Engineer: The site on this DUF4873 domain-containing protein from Micromonosporaceae mixes charged and nonpolar side chains across strands and loops. A binder has to cover the greasy parts without leaving buried charges unpaired.

The target is: MRLETEHGTFEVQARMLGRVEPVDGRYHWDGRIEPDERIAALVRSGARQARLDGVAVRLTEVDPWGGVLVRGTRP

The starting minibinder, 89 residues long, is: SKKEKIKKIKKDFYKEAKKLNYYQKMEGLRNSARQIARIMRGSGITIKEVLDMQIPFFDEFGISEDMQLMFDINLFRLLKRELKILKNQ

Modelled complex:
């Protein structure tokens, strides 16, 4: 999958983890980018906004195994 | 021990998890996370240690590898949230 960020475009592997209940009146979905230090470093430096295969996503945090958690704001 | 209590909470959820729909799975994880976080408070047990705990007879529960990852990542998020709530009380 293609991850587009302010700091570059990367080829990554990602999967959907499920949907989350509305928090702000919109449905969200959760996903995970498999461990990739290039992406983890971006998130640690504060990068949040991205597109994953053209779909707007938010990079939320790095998990204990080095994966990057993402949240989609659209189905 | 505290770790054995945590293992039991995880085991009790995982034993029944495949019978649950998505919302019931998330509610069960949330309830498990709340119980586990209360045990972790002041204990020195880390979230990673909780997630890495081996559950006896886990292979009998019918949880796929993808489902286990989904549970582990969501449990990670929920434990962070519950520990933050307890810290702010």
């Amino acid at each position: 999958m293609r991850l587009e960020t302010e700091h570059g475009t990367f080829e990554v592997q990602a999967r959907m983890l499920g949907r989350v209940e509305p928090v702000d009146g919109r449905y969200h979905w959760d996903g995970r980018i498999e461990p990739d230090e290039r992406i983890a470093a971006l998130v640690r430096s504060g990068a949040r906004q991205a597109r994953l295969d053209g779909v707007a996503v938010r990079l939320t945090e790095v998990d204990p195994w080095g994966g990057v958690l993402v949240r989609g704001t659209r189905p | 021990s505290k770790k054995e209590k945590i293992k039991k909470i995880k085991k009790d959820f995982y034993k029944e998890a495949k019978k649950l729909n998505y919302y019931q799975k998330m509610e069960g994880l949330r309830n498990s996370a709340r119980q586990i976080a209360r045990i972790m408070r002041g204990s020195g047990i880390t979230i990673k240690e909780v997630l890495d705990m081996q559950i006896p007879f886990f292979d009998e529960f019918g949880i796929s590898e993808d489902m286990q990852l989904m549970f582990d990542i969501n449990l990670f998020r929920l434990l962070k949230r519950e520990l933050k709530i307890l810290k702010n009380q």

Analyst: Every structure and every effect on binding we discuss is computed, not measured. The starting design has no reliably predicted position on the target. It is our baseline until a mutant improves on it.

Engineer: What does L69Y+D72V+I73H do in the binder's fourth helix?

Analyst: It is predicted to weaken binding, so the baseline stays. Two aliphatic side chains become more polar rings and an acid becomes nonpolar, but neither design docks convincingly, so contacts offer no explanation.

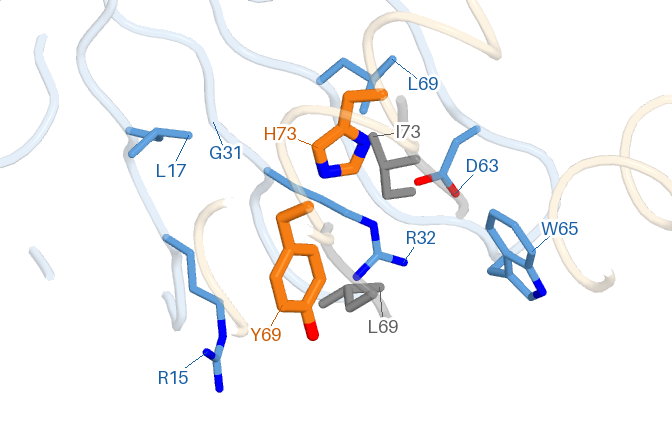
Binder mutations I73H and L69Y appear with target Arg15, Leu17, Gly31, Arg32, Asp63, Trp65 and Leu69, with old side chains gray, new ones orange and target residues blue. Dashes in these pictures mark polar contacts in a single prediction; the text counts only contacts that most of the models share.

Engineer: And K80Y, further along that helix?

Analyst: The predicted effect is negative, and the mutation is dropped. An aromatic ring replaces a flexible cation, with no dependable binding arrangement before or after.

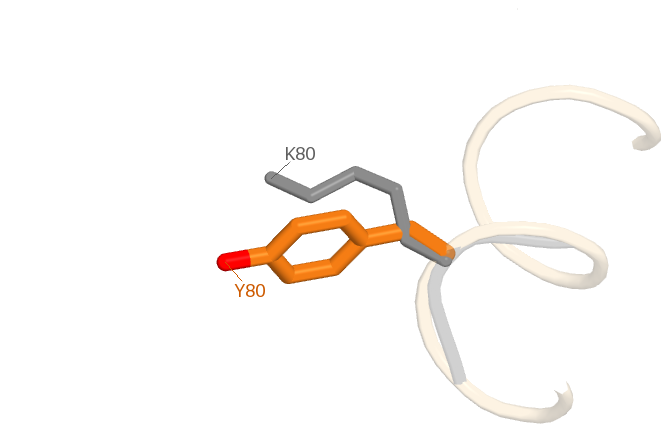
Binder mutation K80Y is shown with the old binder superimposed on the mutant.

Engineer: What about R30K in helix 2?

Analyst: Predicted binding is essentially unchanged, so the baseline stands. The swap preserves the positive charge, and the binder's placement remains uncertain.

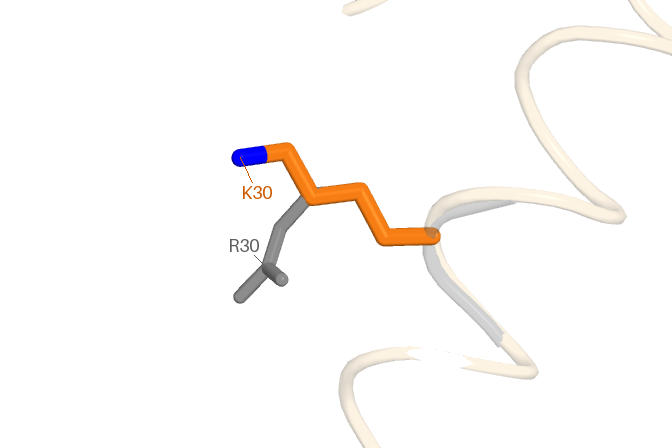
Binder mutation R30K is shown with the old binder overlaid on the mutant.

Engineer: How does F76I in helix 4 fare?

Analyst: It is predicted to be harmless, without a clear gain, and is not kept. Whereas Phe76 has no assignable partners, binder Ile76 rests against target Pro64 and Leu69. That is a reasonable nonpolar match, though evidently not enough alone.

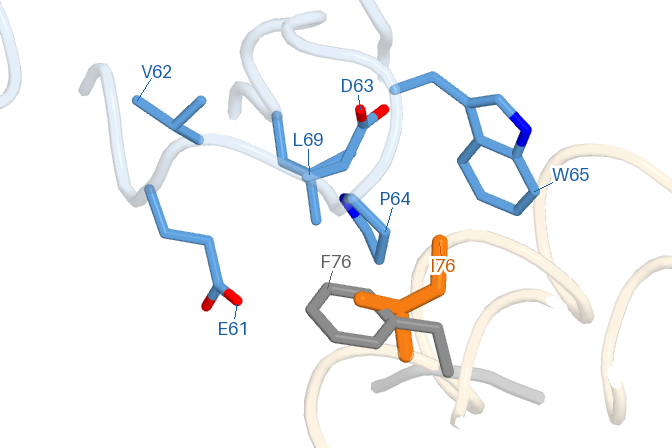
Binder mutation F76I appears with target Glu61, Val62, Asp63, Pro64, Trp65 and Leu69.

Engineer: What happens with L51Q+M70V+K80R?

Analyst: Predicted binding is reduced, and the baseline stays. Helix 3 trades a leucine for a polar amide, while helix 4 receives a shorter hydrophobe and a different cation. Without a trustworthy placement for either design, the cause is unclear.

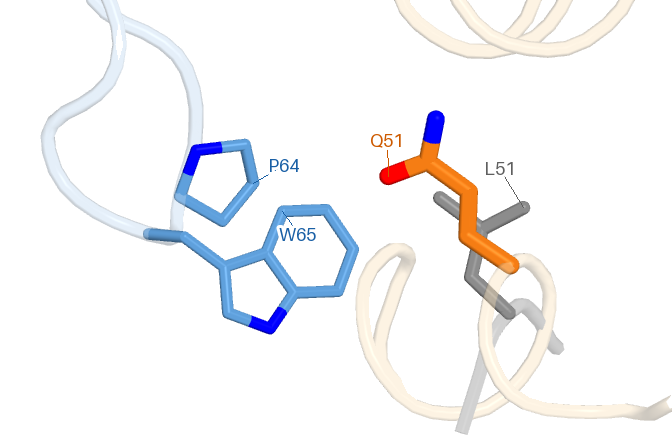
Binder mutation L51Q appears with target Pro64 and Trp65.

Engineer: And L51M+F76M+K80R?

Analyst: That is predicted to be harmful and is also set aside. The methionines keep both positions nonpolar and arginine keeps the charge, but again there is no settled interface to interpret.

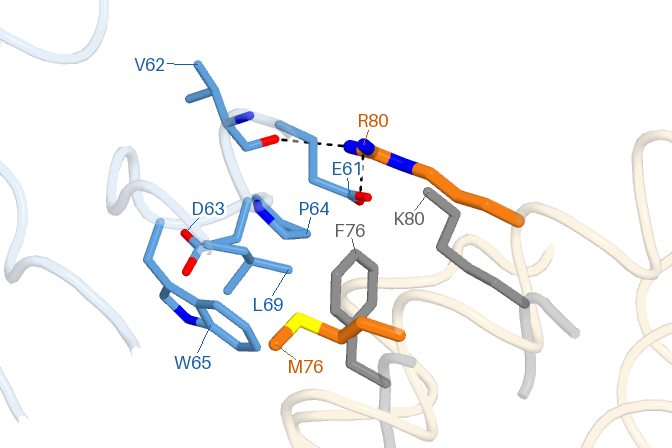
Binder mutations F76M and K80R appear with target Glu61, Val62, Asp63, Pro64, Trp65 and Leu69.

Engineer: What about R30K+N74F+F76I?

Analyst: It is predicted to strengthen binding and becomes the baseline. The binder now has a defined position, with its Phe74 against target Asp30 and its Ile76 against target Pro64 and Leu69. Binder Lys30 makes no consistent contact.

N74F is the new ingredient, since the other mutations are each neutral alone. Phenylalanine offers more surface than asparagine and generally suits a helix better. Still, no mutant isolates it, so the gain may need the combination.

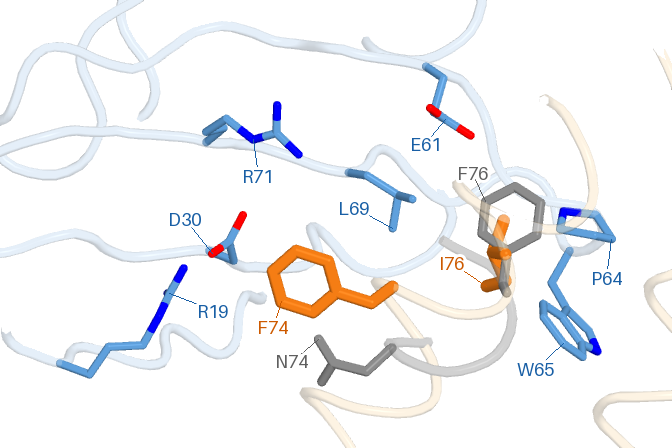
Binder mutations F76I and N74F appear with target Arg19, Asp30, Glu61, Pro64, Trp65, Leu69 and Arg71.

Engineer: On that baseline, what does L51M+D52V+D72G do?

Analyst: Predicted binding is improved, and all three mutations carry forward. In helix 3, binder Met51 lies against target Trp65 as leucine does, and Val52 only grazes that ring, like the aspartate it replaces. Binder position 72 has no lasting contact either way. Methionine may fit the ring better, or shedding two negative charges may help, but the unchanged partners do not explain the gain.

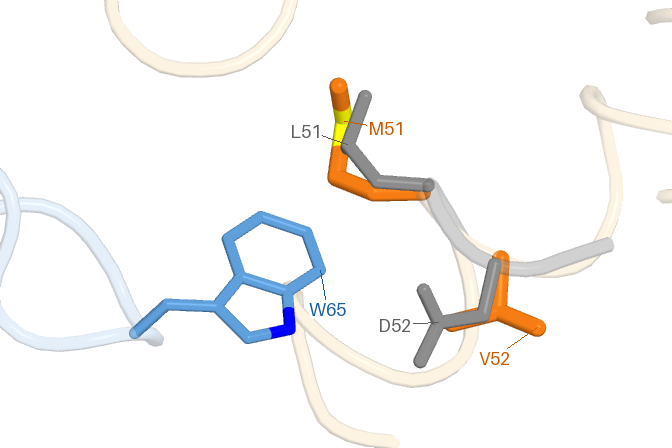
Binder mutations L51M and D52V appear with target Trp65.

Engineer: How about Y22E+D66I+R77L?

Analyst: It is predicted to weaken binding greatly, and is discarded. In the baseline, binder Tyr22 in helix 2 hydrogen-bonds to target Arg19 and Glu21. In helix 4, binder Asp66 forms a salt bridge with target Arg15, while binder Arg77 pairs with target Asp30 and hydrogen-bonds to the backbone of target Val70.

The mutant has no reliable placement. Isoleucine and leucine side chains cannot make those polar bonds, a plausible cause, though the blame cannot be divided among the three mutations.

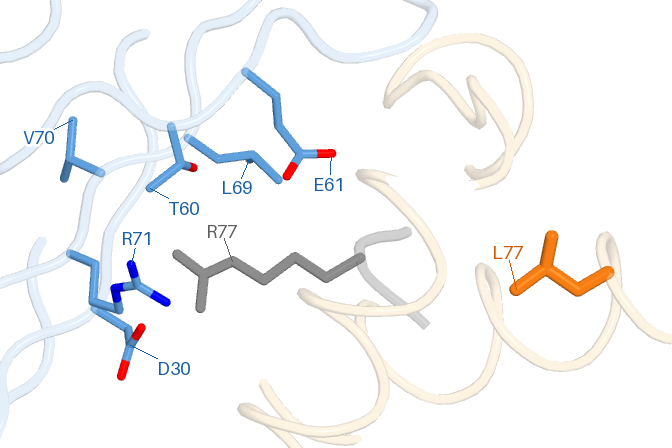
Binder mutation R77L, overlaid on the baseline complex, appears with target Asp30, Thr60, Glu61, Leu69, Val70 and Arg71.

Engineer: And E65D+I76H+R77M?

Analyst: The predicted effect is strongly negative, so the baseline holds. The mutant no longer docks convincingly. Binder Glu65, which only brushes target Arg15, is shortened. Histidine brings polarity to where binder Ile76 meets target Pro64 and Leu69, and methionine cannot replace binder Arg77's salt bridge to target Asp30. Any of these could contribute.

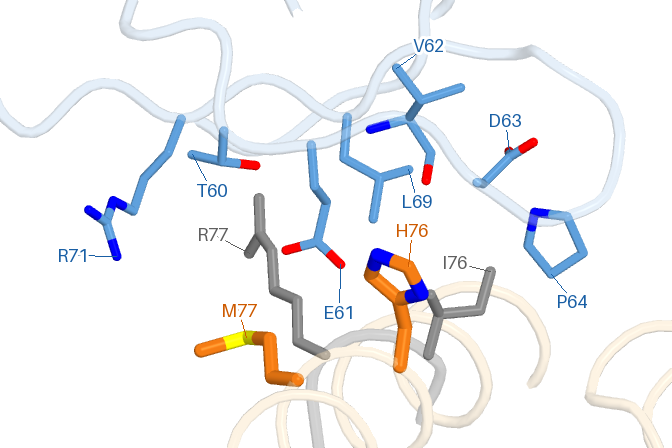
Binder mutations R77M and I76H, overlaid on the baseline complex, appear with target Thr60, Glu61, Val62, Asp63, Pro64, Leu69 and Arg71.

Engineer: What comes of Y22G+S32N+M51L?

Analyst: Predicted binding is sharply reduced, and none of these is kept. The binder's position becomes uncertain. Glycine removes binder Tyr22's hydrogen bonds to target Arg19 and Glu21 and may loosen helix 2. That seems the likeliest cause, since binder Ser32 has no regular target partner and Leu51 contacts target Trp65 in an earlier baseline, but it is not isolated.

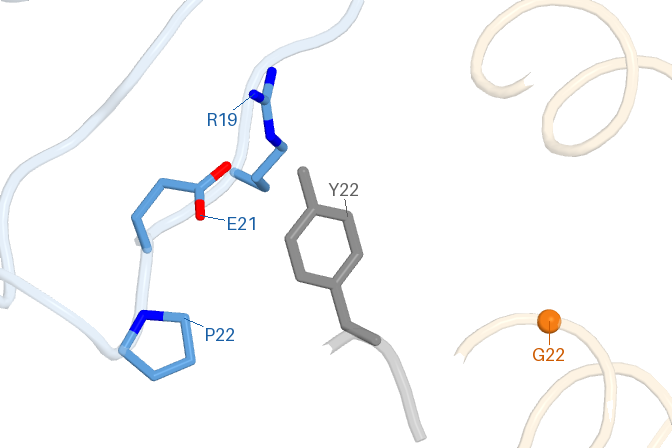
Binder mutation Y22G, overlaid on the baseline complex, appears with target Arg19, Glu21 and Pro22.

Engineer: What does E65K do?

Analyst: It is predicted to be very harmful, and the baseline stays. Binder Glu65 makes only glancing contact with target Arg15, yet with lysine there the binder has no well-defined position. Reversing the charge near that arginine may matter, although so faint a contact hardly explains the size of the loss.

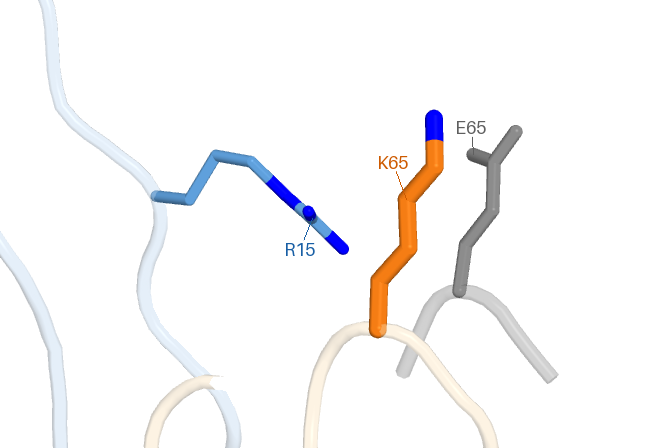
Binder mutation E65K, overlaid on the baseline complex, appears with target Arg15.

Engineer: And Y22W+L69Y+K80N?

Analyst: This is predicted to weaken binding substantially and is not adopted. The binder still docks, but its Trp22 merely skims target Arg19, losing tyrosine's hydrogen bonds. Binder Asn80 hydrogen-bonds to target Glu61, whereas Lys80 forms a salt bridge there and also bonds to the backbone of target Val62. Binder Ile76 loses touch with target Pro64.

There are gains too. Binder Tyr69 keeps leucine's contacts with target Arg15 and Leu17 and adds hydrogen bonds to the backbone of target Arg15 and Arg32. Binder Glu65 now pairs with target Arg15, and binder Tyr23 and Phe74 reach target Pro22 and Arg19, respectively. Apparently these new contacts do not make up for those lost.

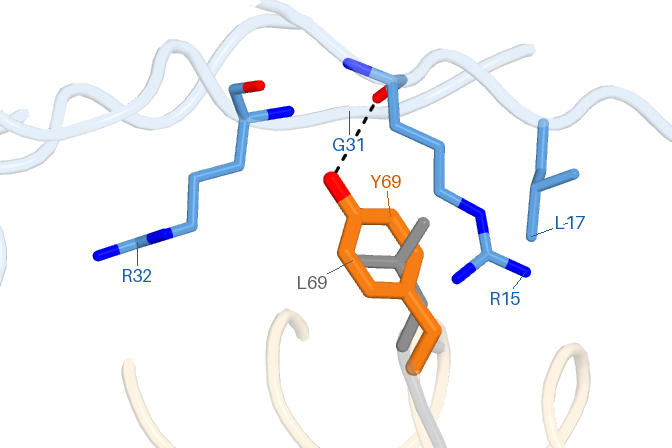
Binder mutation L69Y appears with target Arg15, Leu17, Gly31 and Arg32.

Engineer: What about E65T?

Analyst: Predicted binding is greatly reduced, so binder Glu65 stays. Its light touch on target Arg15 again gives way to an uncertain placement. Threonine is neutral, so repulsion cannot explain both this and E65K. Both remove a negative charge, which suggests that attraction to the target, or some role within the binder, matters more than the contact implies.

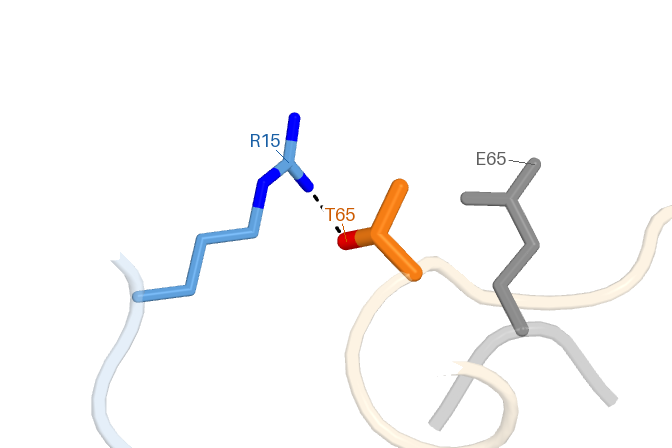
Binder mutation E65T appears with target Arg15.

Engineer: How does Y22K+K48Y+R77H fare?

Analyst: The predicted effect is heavily negative, leaving the baseline in place. No dependable complex emerges. The mutations alter binder Tyr22 at target Arg19 and Glu21, binder Lys48 in helix 3 at target Pro64 and Trp65, and binder Arg77 at target Asp30 and Val70. Histidine is shorter than arginine and mostly uncharged, so it probably cannot sustain the salt bridge, but all three changes may contribute.

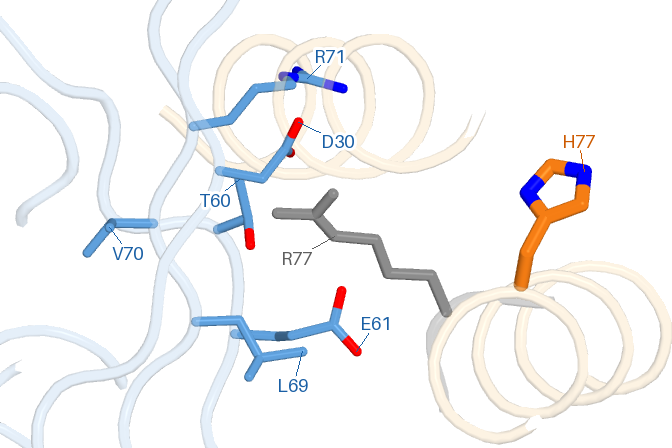
Binder mutation R77H, overlaid on the baseline complex, appears with target Asp30, Thr60, Glu61, Leu69, Val70 and Arg71.

Engineer: And K80Y on the present baseline?

Analyst: Here it is predicted to be helpful, and it is kept. Binder Tyr80 gives up lysine's salt bridge to target Glu61 and lies against that residue instead, retaining the hydrogen bond to the backbone of target Val62. Binder Arg77 picks up a salt bridge to target Glu61 and binder Ile76 reaches target Asp63, while binder Leu69 loses contact with target Leu17.

The ring may add packing while arginine takes over the charge pairing. The same mutation is predicted to harm the starting design, so its benefit probably depends on an interface already being in place.

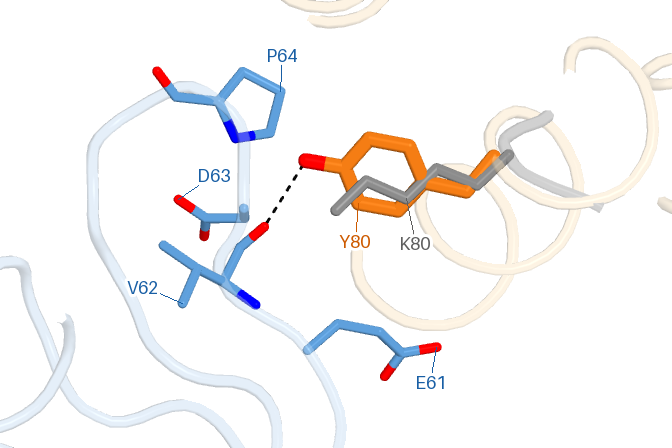
Binder mutation K80Y appears with target Glu61, Val62, Asp63 and Pro64.

Engineer: Which design is best overall?

Analyst: That one, carrying R30K+L51M+D52V+D72G+N74F+F76I+K80Y. Its predicted binding is greatly improved over the start, and its interface is modelled with confidence.

Its sequence is: SKKEKIKKIKKDFYKEAKKLNYYQKMEGLKNSARQIARIMRGSGITIKEVMVMQIPFFDEFGISEDMQLMFGIFLIRLLYRELKILKNQ

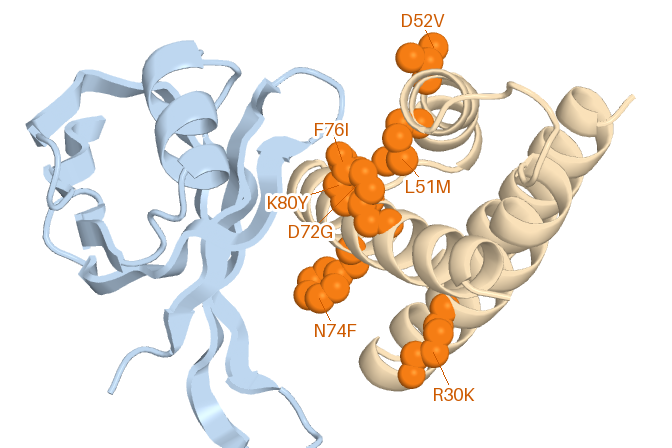
The whole final complex is shown with the target pale blue, the binder pale orange and side chains that differ from the start as orange spheres.

Engineer: So what does this target want from a binder?

Analyst: The predictions favor a helix, here helix 4, that combines nonpolar packing with well-placed charges. Binder Met70 covers target Leu17, Arg19 and Asp30, and binder Ile73 covers target Gly31, Arg32 and Leu69. The binder's aromatic Phe74 meets target Asp30, and its aliphatic Ile76 meets target Asp63, Pro64 and Leu69. Binder Arg77 supplies a long cation that bridges target Asp30 and Glu61, despite nearby target Arg71, while binder Tyr80 offers both a ring and a hydrogen bond.

On the flanks, the predictions favor binder Tyr22 for hydrogen bonds to target Arg19 and Glu21, and the binder's acidic Glu65 and Asp66 near target Arg15 and Leu17. Binder Ile47, Lys48 and Met51 provide hydrocarbon surface for the target's loop at Pro64 and Trp65.

They argue most directly against lysine or threonine in place of binder Glu65. Replacing binder Tyr22 or Arg77 also looks costly, since every mutant that does so is predicted to bind far more weakly, though each carries other mutations too.